Designing a minibinder against a TfoX family protein

A phenylalanine, set in a loop between a methionine and a glycine, marks this site on a TfoX family protein from Betaproteobacteria. Nearby strands present more hydrophobic side chains, bordered by lysines and arginines.

Target sequence: MPKPLTPRQRFAHHVVDALRGFGPVEARAMFGGFGIFRHGLMFGLIADDQLYFKADDQSAPEFAARGLNPFRYTAKGRTTELRYFQAPPEVFDDDQQMAEWAGKGYECALRAQRVKDARSARSAARRKATPRPRPG

Starting minibinder, 92 residues: MRLSKELVPFLSFALVQMDVDPEEAEEVLERLARVETEEEAERVVEEVLREGKEDVLRGLFRVLGSGYVFDDSEEDKILRIILEALRKKLRR

All structures and binding effects described here came from computation, not from experiment. Each variant was built on the working design, the best one up to that point, and compared with it. Substitutions always refer to the binder.

(1) F13Y was predicted to enhance affinity. In the binder's first helix, F13 had rested among target residues F31, L45, F71, Y73, T80 and L82. Tyrosine kept four of these partners, giving up F31 and T80, while binder P22 reached target F37. The pocket apparently accepted an aromatic ring with a polar tip, although these contacts alone did not explain the gain. F13Y entered the working design.

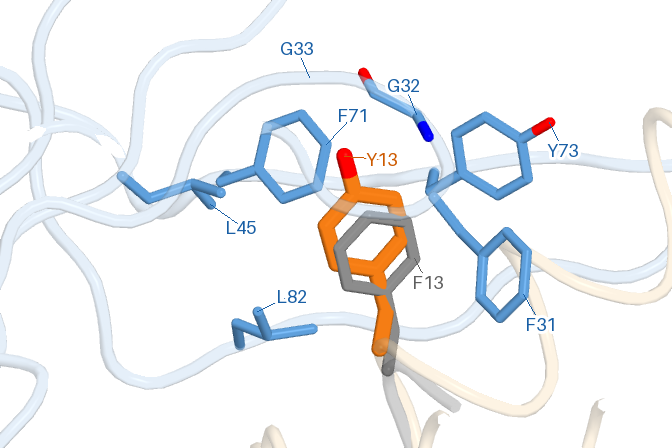
F13Y beside target F31, L45, F71, Y73 and L82, with the old side chain gray, the new one orange and target residues blue. The close-ups each come from a single predicted structure, whose polar contacts are dashed; the text counts only contacts that most of the models share.

(2) With Y13I, the binder underperformed the working design in the model. Isoleucine touched target F31, F71, Y73, T80 and L82 but lost L45, which both aromatic residues had reached. A short, branched side chain probably filled this pocket less well than a ring, so tyrosine stayed.

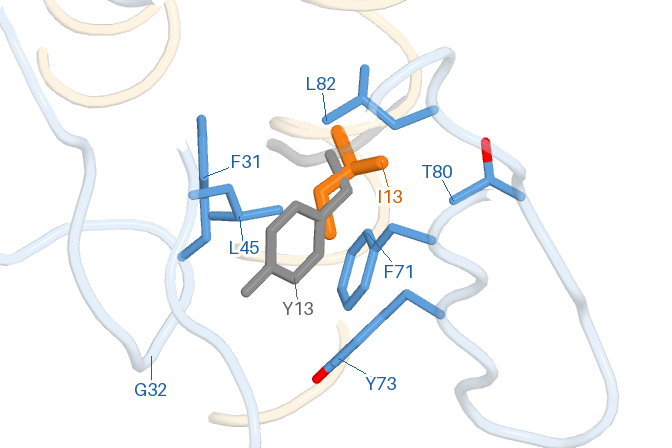
Y13I with target F31, L45, F71, Y73, T80 and L82.

(3) Predicted affinity for the Q17M variant went down sharply. Q17, in the first helix, had leaned against target L82 and hydrogen-bonded to the backbone of target R83. With methionine, the binder could not be placed reliably on the target. Methionine is similar in length but lacks the amide, suggesting that the polar bond mattered. Glutamine was retained.

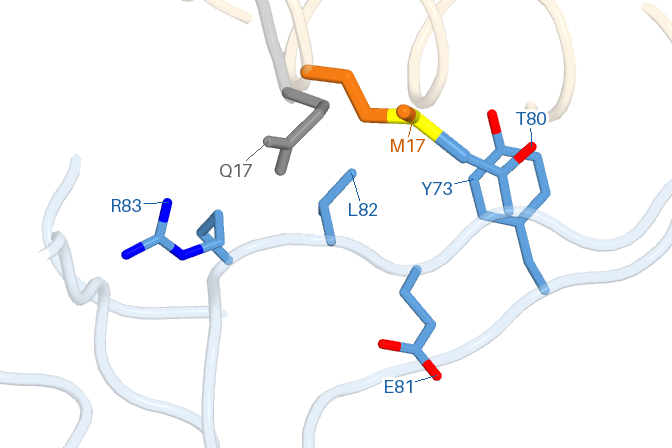
Q17M near target E81, L82 and R83.

(4) Given D19N, computed binding dropped. D19, in the loop after the first helix, had formed a salt bridge with target K54. Asparagine replaced this with a neutral hydrogen bond and touched target A112, while binder D55 picked up a salt bridge to target K116. These additions evidently did not make up for the lost charge pair, and aspartate stayed.

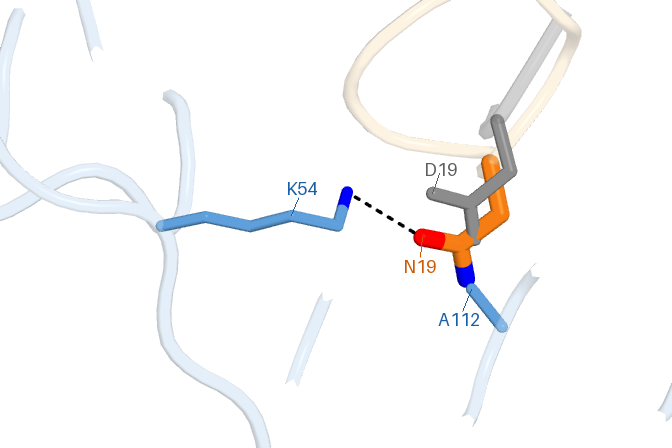
D19N with target K54 and A112.

(5) Bearing F10Y, Q17W and L29M, the binder was expected to bind far less strongly. F10, in the first helix, had lain against target Y73, A75, R78, T79 and T80, whereas L29, in the second, had no consistent partner. The modelled complex was too uncertain to give new contacts. Losing the glutamine's hydrogen bond was a plausible cause, given variant 3, but the substitutions were not separated. None was kept.

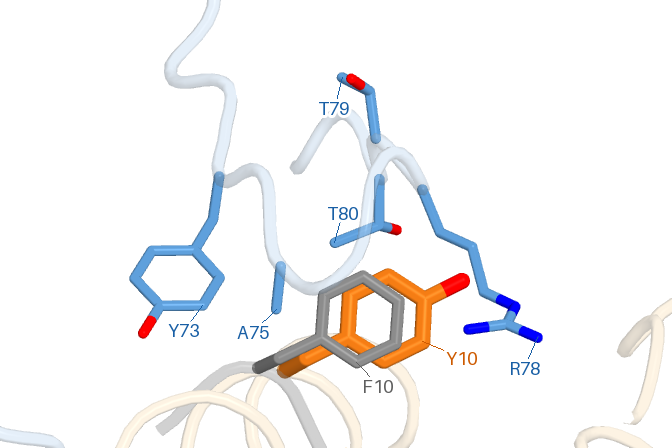
F10Y beside target Y73, A75, R78, T79 and T80.

(6) P9T stabilized the predicted complex. Threonine met the same target residues as proline, F31 and Y73, and binder E6 lost its backbone hydrogen bond to target Y73. The contacts therefore offered no clear explanation, though replacing proline restores a backbone NH and may have eased the first helix into a better fit. P9T was carried forward.

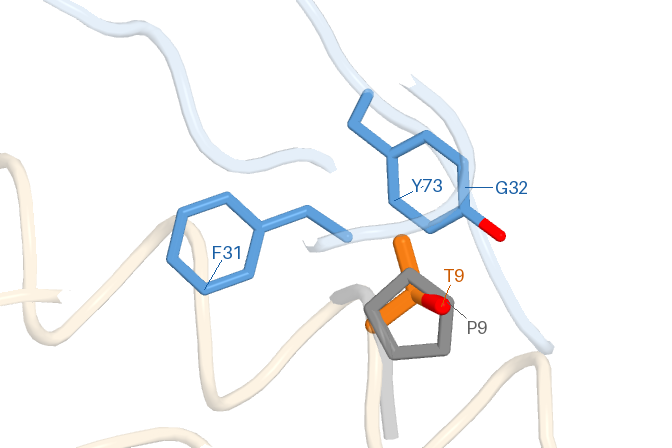
P9T with target F31, G32 and Y73.

(7) Together, Y13F, A14I and D21Y were computed to reduce affinity greatly. In the working design, Y13 now hydrogen-bonded to the backbone of target F31; phenylalanine kept the nonpolar contacts but lost that bond. The neighboring I14 settled against target T80 and the loop residue Y21 against target K116, both previously only grazed, while binder P22 lost target M42. The missing hydroxyl may have contributed, consistent with variant 1, but the other substitutions could have too. All were discarded.

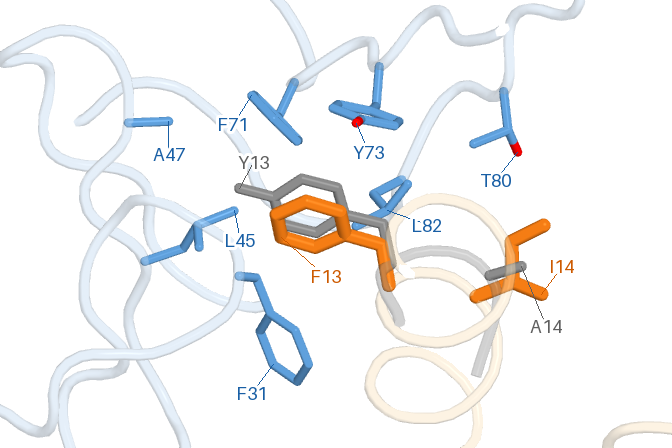
Y13F and A14I among target F31, L45, F71, Y73, T80 and L82.

(8) The variant with Q17W, F70E and E75Y fell far short of the working design in predicted binding. Binder F70, in a loop, had only brushed target R78, while E75, in the fifth helix, had paired with target K76. No dependable binding arrangement emerged. As in variants 3 and 5, a hydrophobic residue had replaced Q17, making it a likely but unproven culprit. The set was rejected.

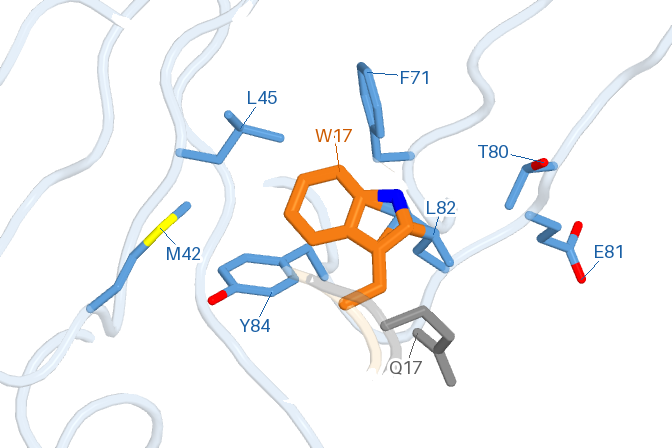
Q17W near target L45, F71, T80, L82 and Y84.

(9) Predicted affinity with Q17D, E23V and E75Y stayed about the same. Aspartate preserved the contact with target L82 and the hydrogen bond to the target R83 backbone. V23, in the second helix, traded a salt bridge with target R28 for contact with target F37, and Y75 gave up the bridge to target K76. Unless gains masked losses, neither bridge was essential, and E75Y alone seemed unlikely to explain variant 8. The working design was unchanged.

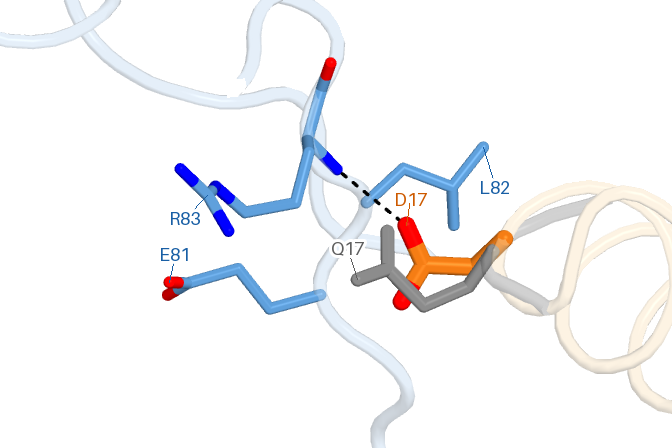
Q17D with target E81, L82 and R83.

(10) Given S12V, Y13Q and E23L, modelled binding dropped steeply. Binder S12, in the first helix, had touched target F31, Y13 had filled its pocket, and E23 had paired with target R28. The model could no longer settle on a placement for the binder. Since variant 9 had tolerated losing E23, removal of the ring at 13 was a reasonable suspect, though it was not isolated. None was adopted.

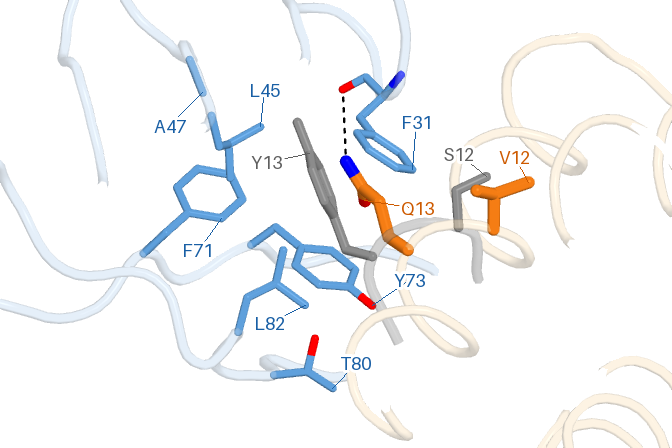
Y13Q and S12V near target F31, L45, F71, Y73 and L82.

(11) Carrying F10A, Y68L and V69K, the binder was predicted to bind less strongly. Alanine kept only target Y73 from the broad surface that phenylalanine had covered. In the binder's loop, L68 still met target R78, but K69 lost the backbone hydrogen bond to it. Binder D71, S73 and E75 also lost contacts with target K76. This side of the interface seemed to loosen as a whole, and the substitutions were dropped.

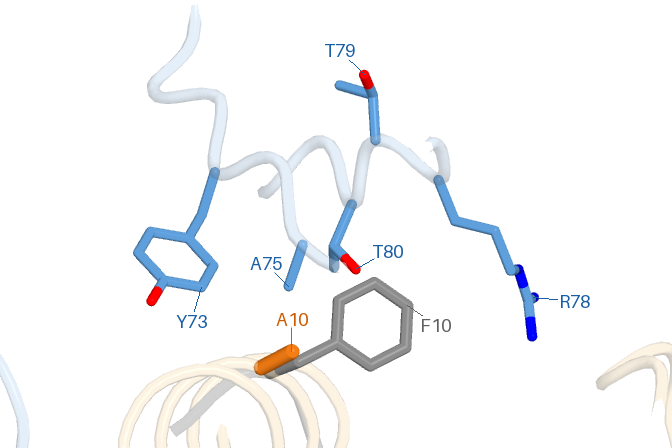
F10A with target Y73, A75, R78, T79 and T80.

(12) A14L, V16I and E26D together destabilized the computed complex. Leucine, like alanine, only skimmed target T80. I16, in the first helix, kept target F31 but lost target Y84, and the shorter D26, in the second, made only faint contact with target M30 and F31 where glutamate had rested on M30. Binder T9, Q17 and P22 lost contacts too, suggesting that these modest changes shifted the fit. They were not kept.

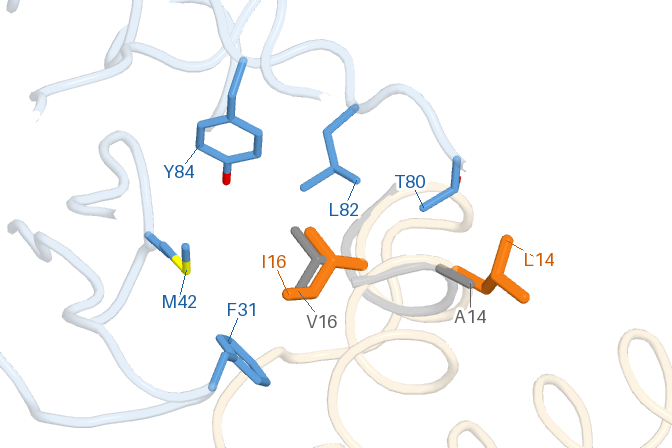
V16I and A14L near target F31, T80, L82 and Y84.

(13) E30K was predicted to be affinity-neutral. This second-helix position had lacked a regular partner, and lysine reached target F31, while binder Y13 gained contact with target G32. The additions were apparently too peripheral to matter, and glutamate remained.

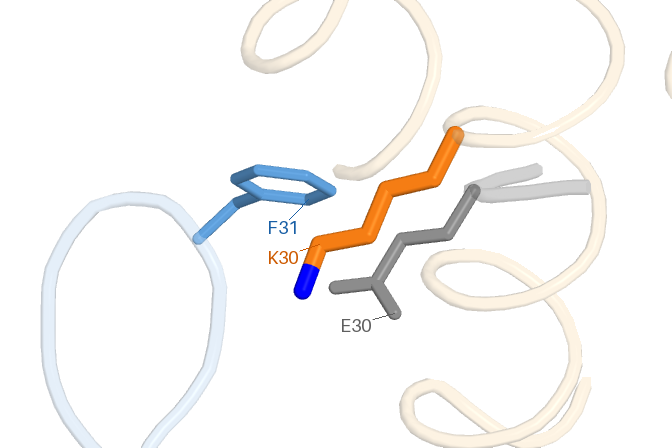
E30K beside target F31.

(14) With S12W, Q17D and D71N, the binder outperformed the working design in predicted binding. Tryptophan covered target M30 as well as F31, and D17 kept the hydrogen bond to the target R83 backbone. Binder Y13 gained target G32, and binder L29 gained target F31. The loop residue N71 gave up a salt bridge to target K76, which also lost contacts with binder S73, E75 and D76. Better burial of the target's hydrophobic loop may have outweighed those losses, but no substitution could be credited alone. All three joined the working design.

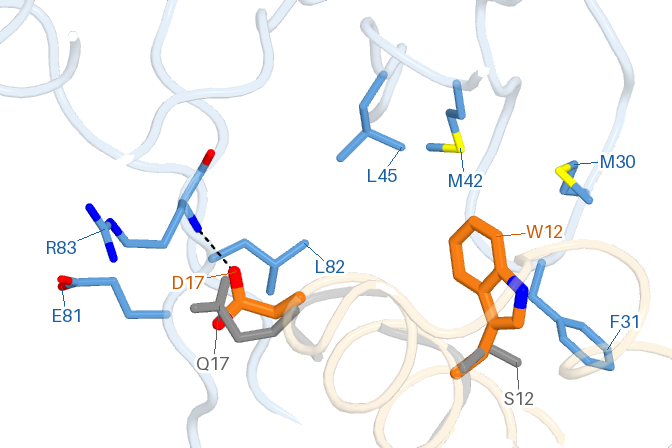
Q17D and S12W with target M30, F31, L82 and R83.

(15) Predicted affinity for the D55E variant held steady. Aspartate, in the binder's fourth helix, had no lasting target contact, whereas the longer glutamate formed a salt bridge with target K116. Exposed charge pairs compete with water and often add little, which may have applied here. D55E was not kept.

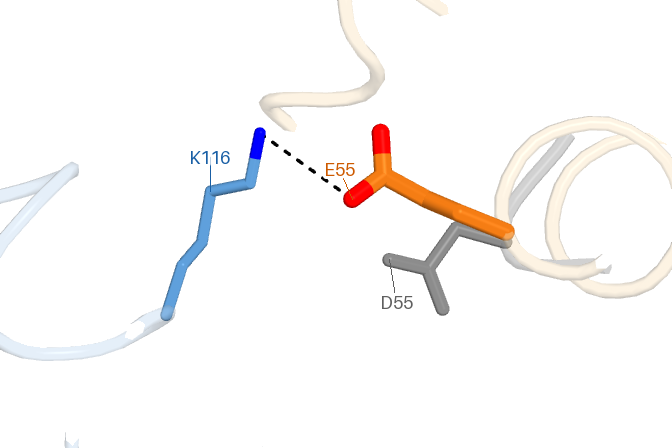
D55E with target K116.

(16) Given V16Y, computed binding fell sharply. Valine had nestled against target Y84; tyrosine kept that contact and added hydrogen bonds to target K54 and Y84. Binder W12 gained target M42, but binder P22 lost target M30 and F37, and binder E23 lost target M30. The larger ring probably pushed the second helix out of place, costing more than the new bonds returned. Valine stayed.

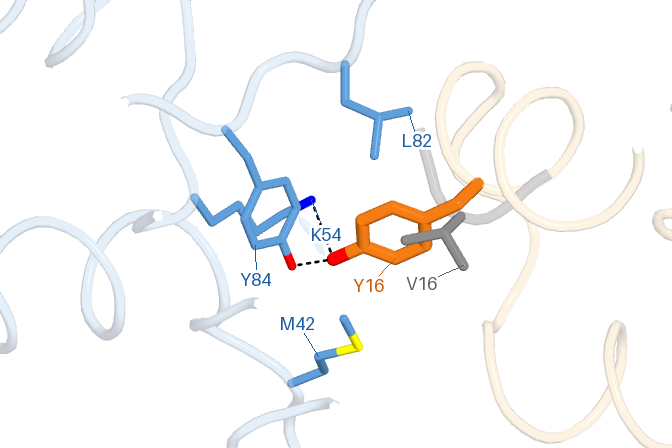
V16Y among target M42, K54, L82 and Y84.

(17) Bearing L29F, the binder was expected to bind with about the same strength. Both leucine and phenylalanine lay against target F31, so an aromatic ring seemed to offer nothing extra here. Leucine was retained.

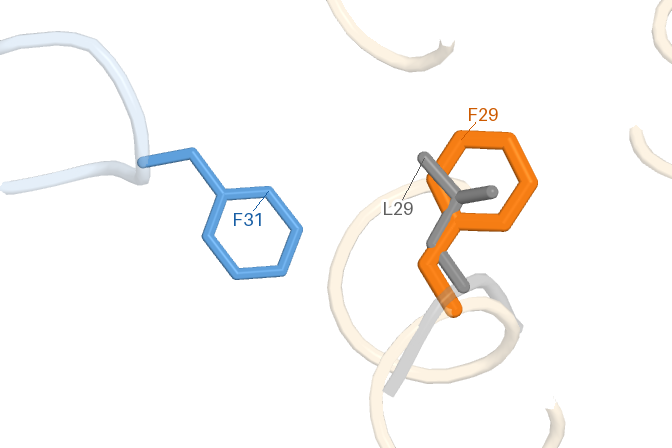
L29F beside target F31.

(18) E30Y left the predicted complex about as stable as before. Glutamate by now touched target F31, and tyrosine did the same. Together with E30K, this suggested a position largely indifferent to side-chain chemistry. The substitution was not adopted.

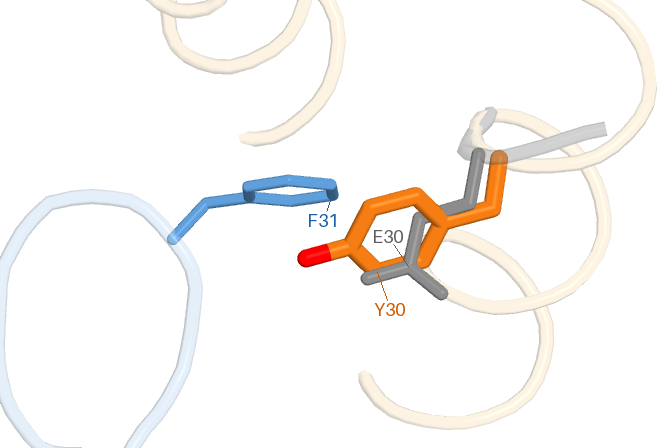
E30Y beside target F31.

(19) E75D was an affinity-neutral change in the model. Aspartate preserved the salt bridge with target K76, whose flexible side chain could presumably adjust to the shorter partner. Glutamate was kept.

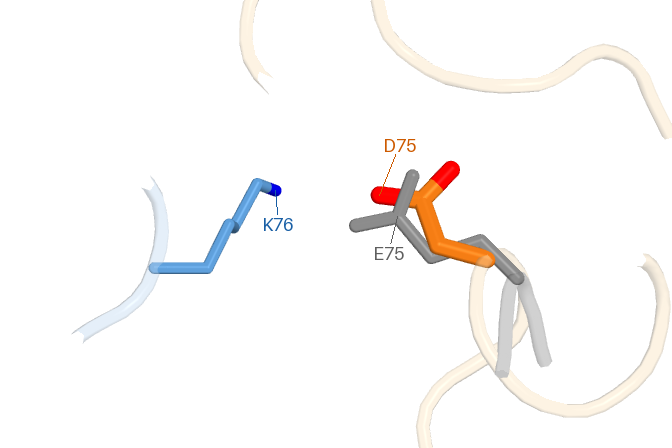
E75D with target K76.

The best design overall was variant 14, carrying P9T, S12W, F13Y, Q17D and D71N. Its interface was modelled with confidence, and its predicted binding was far better than that of the starting design.

Final sequence: MRLSKELVTFLWYALVDMDVDPEEAEEVLERLARVETEEEAERVVEEVLREGKEDVLRGLFRVLGSGYVFNDSEEDKILRIILEALRKKLRR

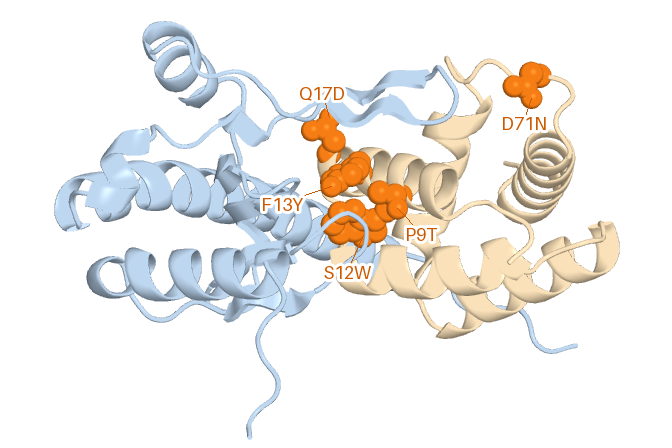
The final complex, with the target pale blue, the binder pale orange and side chains that differ from the start as orange spheres.

The predictions favored a binder whose first helix carried the core of the interface. Position 13 did best with tyrosine, its ring against target L45, F71, Y73 and L82 and, in the final model, a hydrogen bond to the target G32 backbone. Position 17 suited glutamine or aspartate, able to bond to the target R83 backbone, and position 19 suited an acid facing target K54. Threonine beat proline at 9, and valine fitted at 16. Phenylalanine at 10, spread across target Y73 to T80, and tryptophan at 12, covering target M30 and F31, were also part of the favored arrangement, although neither position was tested alone. Binder P22 and E26 enclosed the same target loop from the second helix, while binder Y68 and V69 held target R78.

The models argued against hydrophobic residues at 17, loss of the ring at 13, loss of charge at 19 and bulk at 16. Changes at 29, 30, 55 and 75 made little predicted difference, so preserving the fit and polar bonds of the core appeared to count for more than adding contacts around its rim.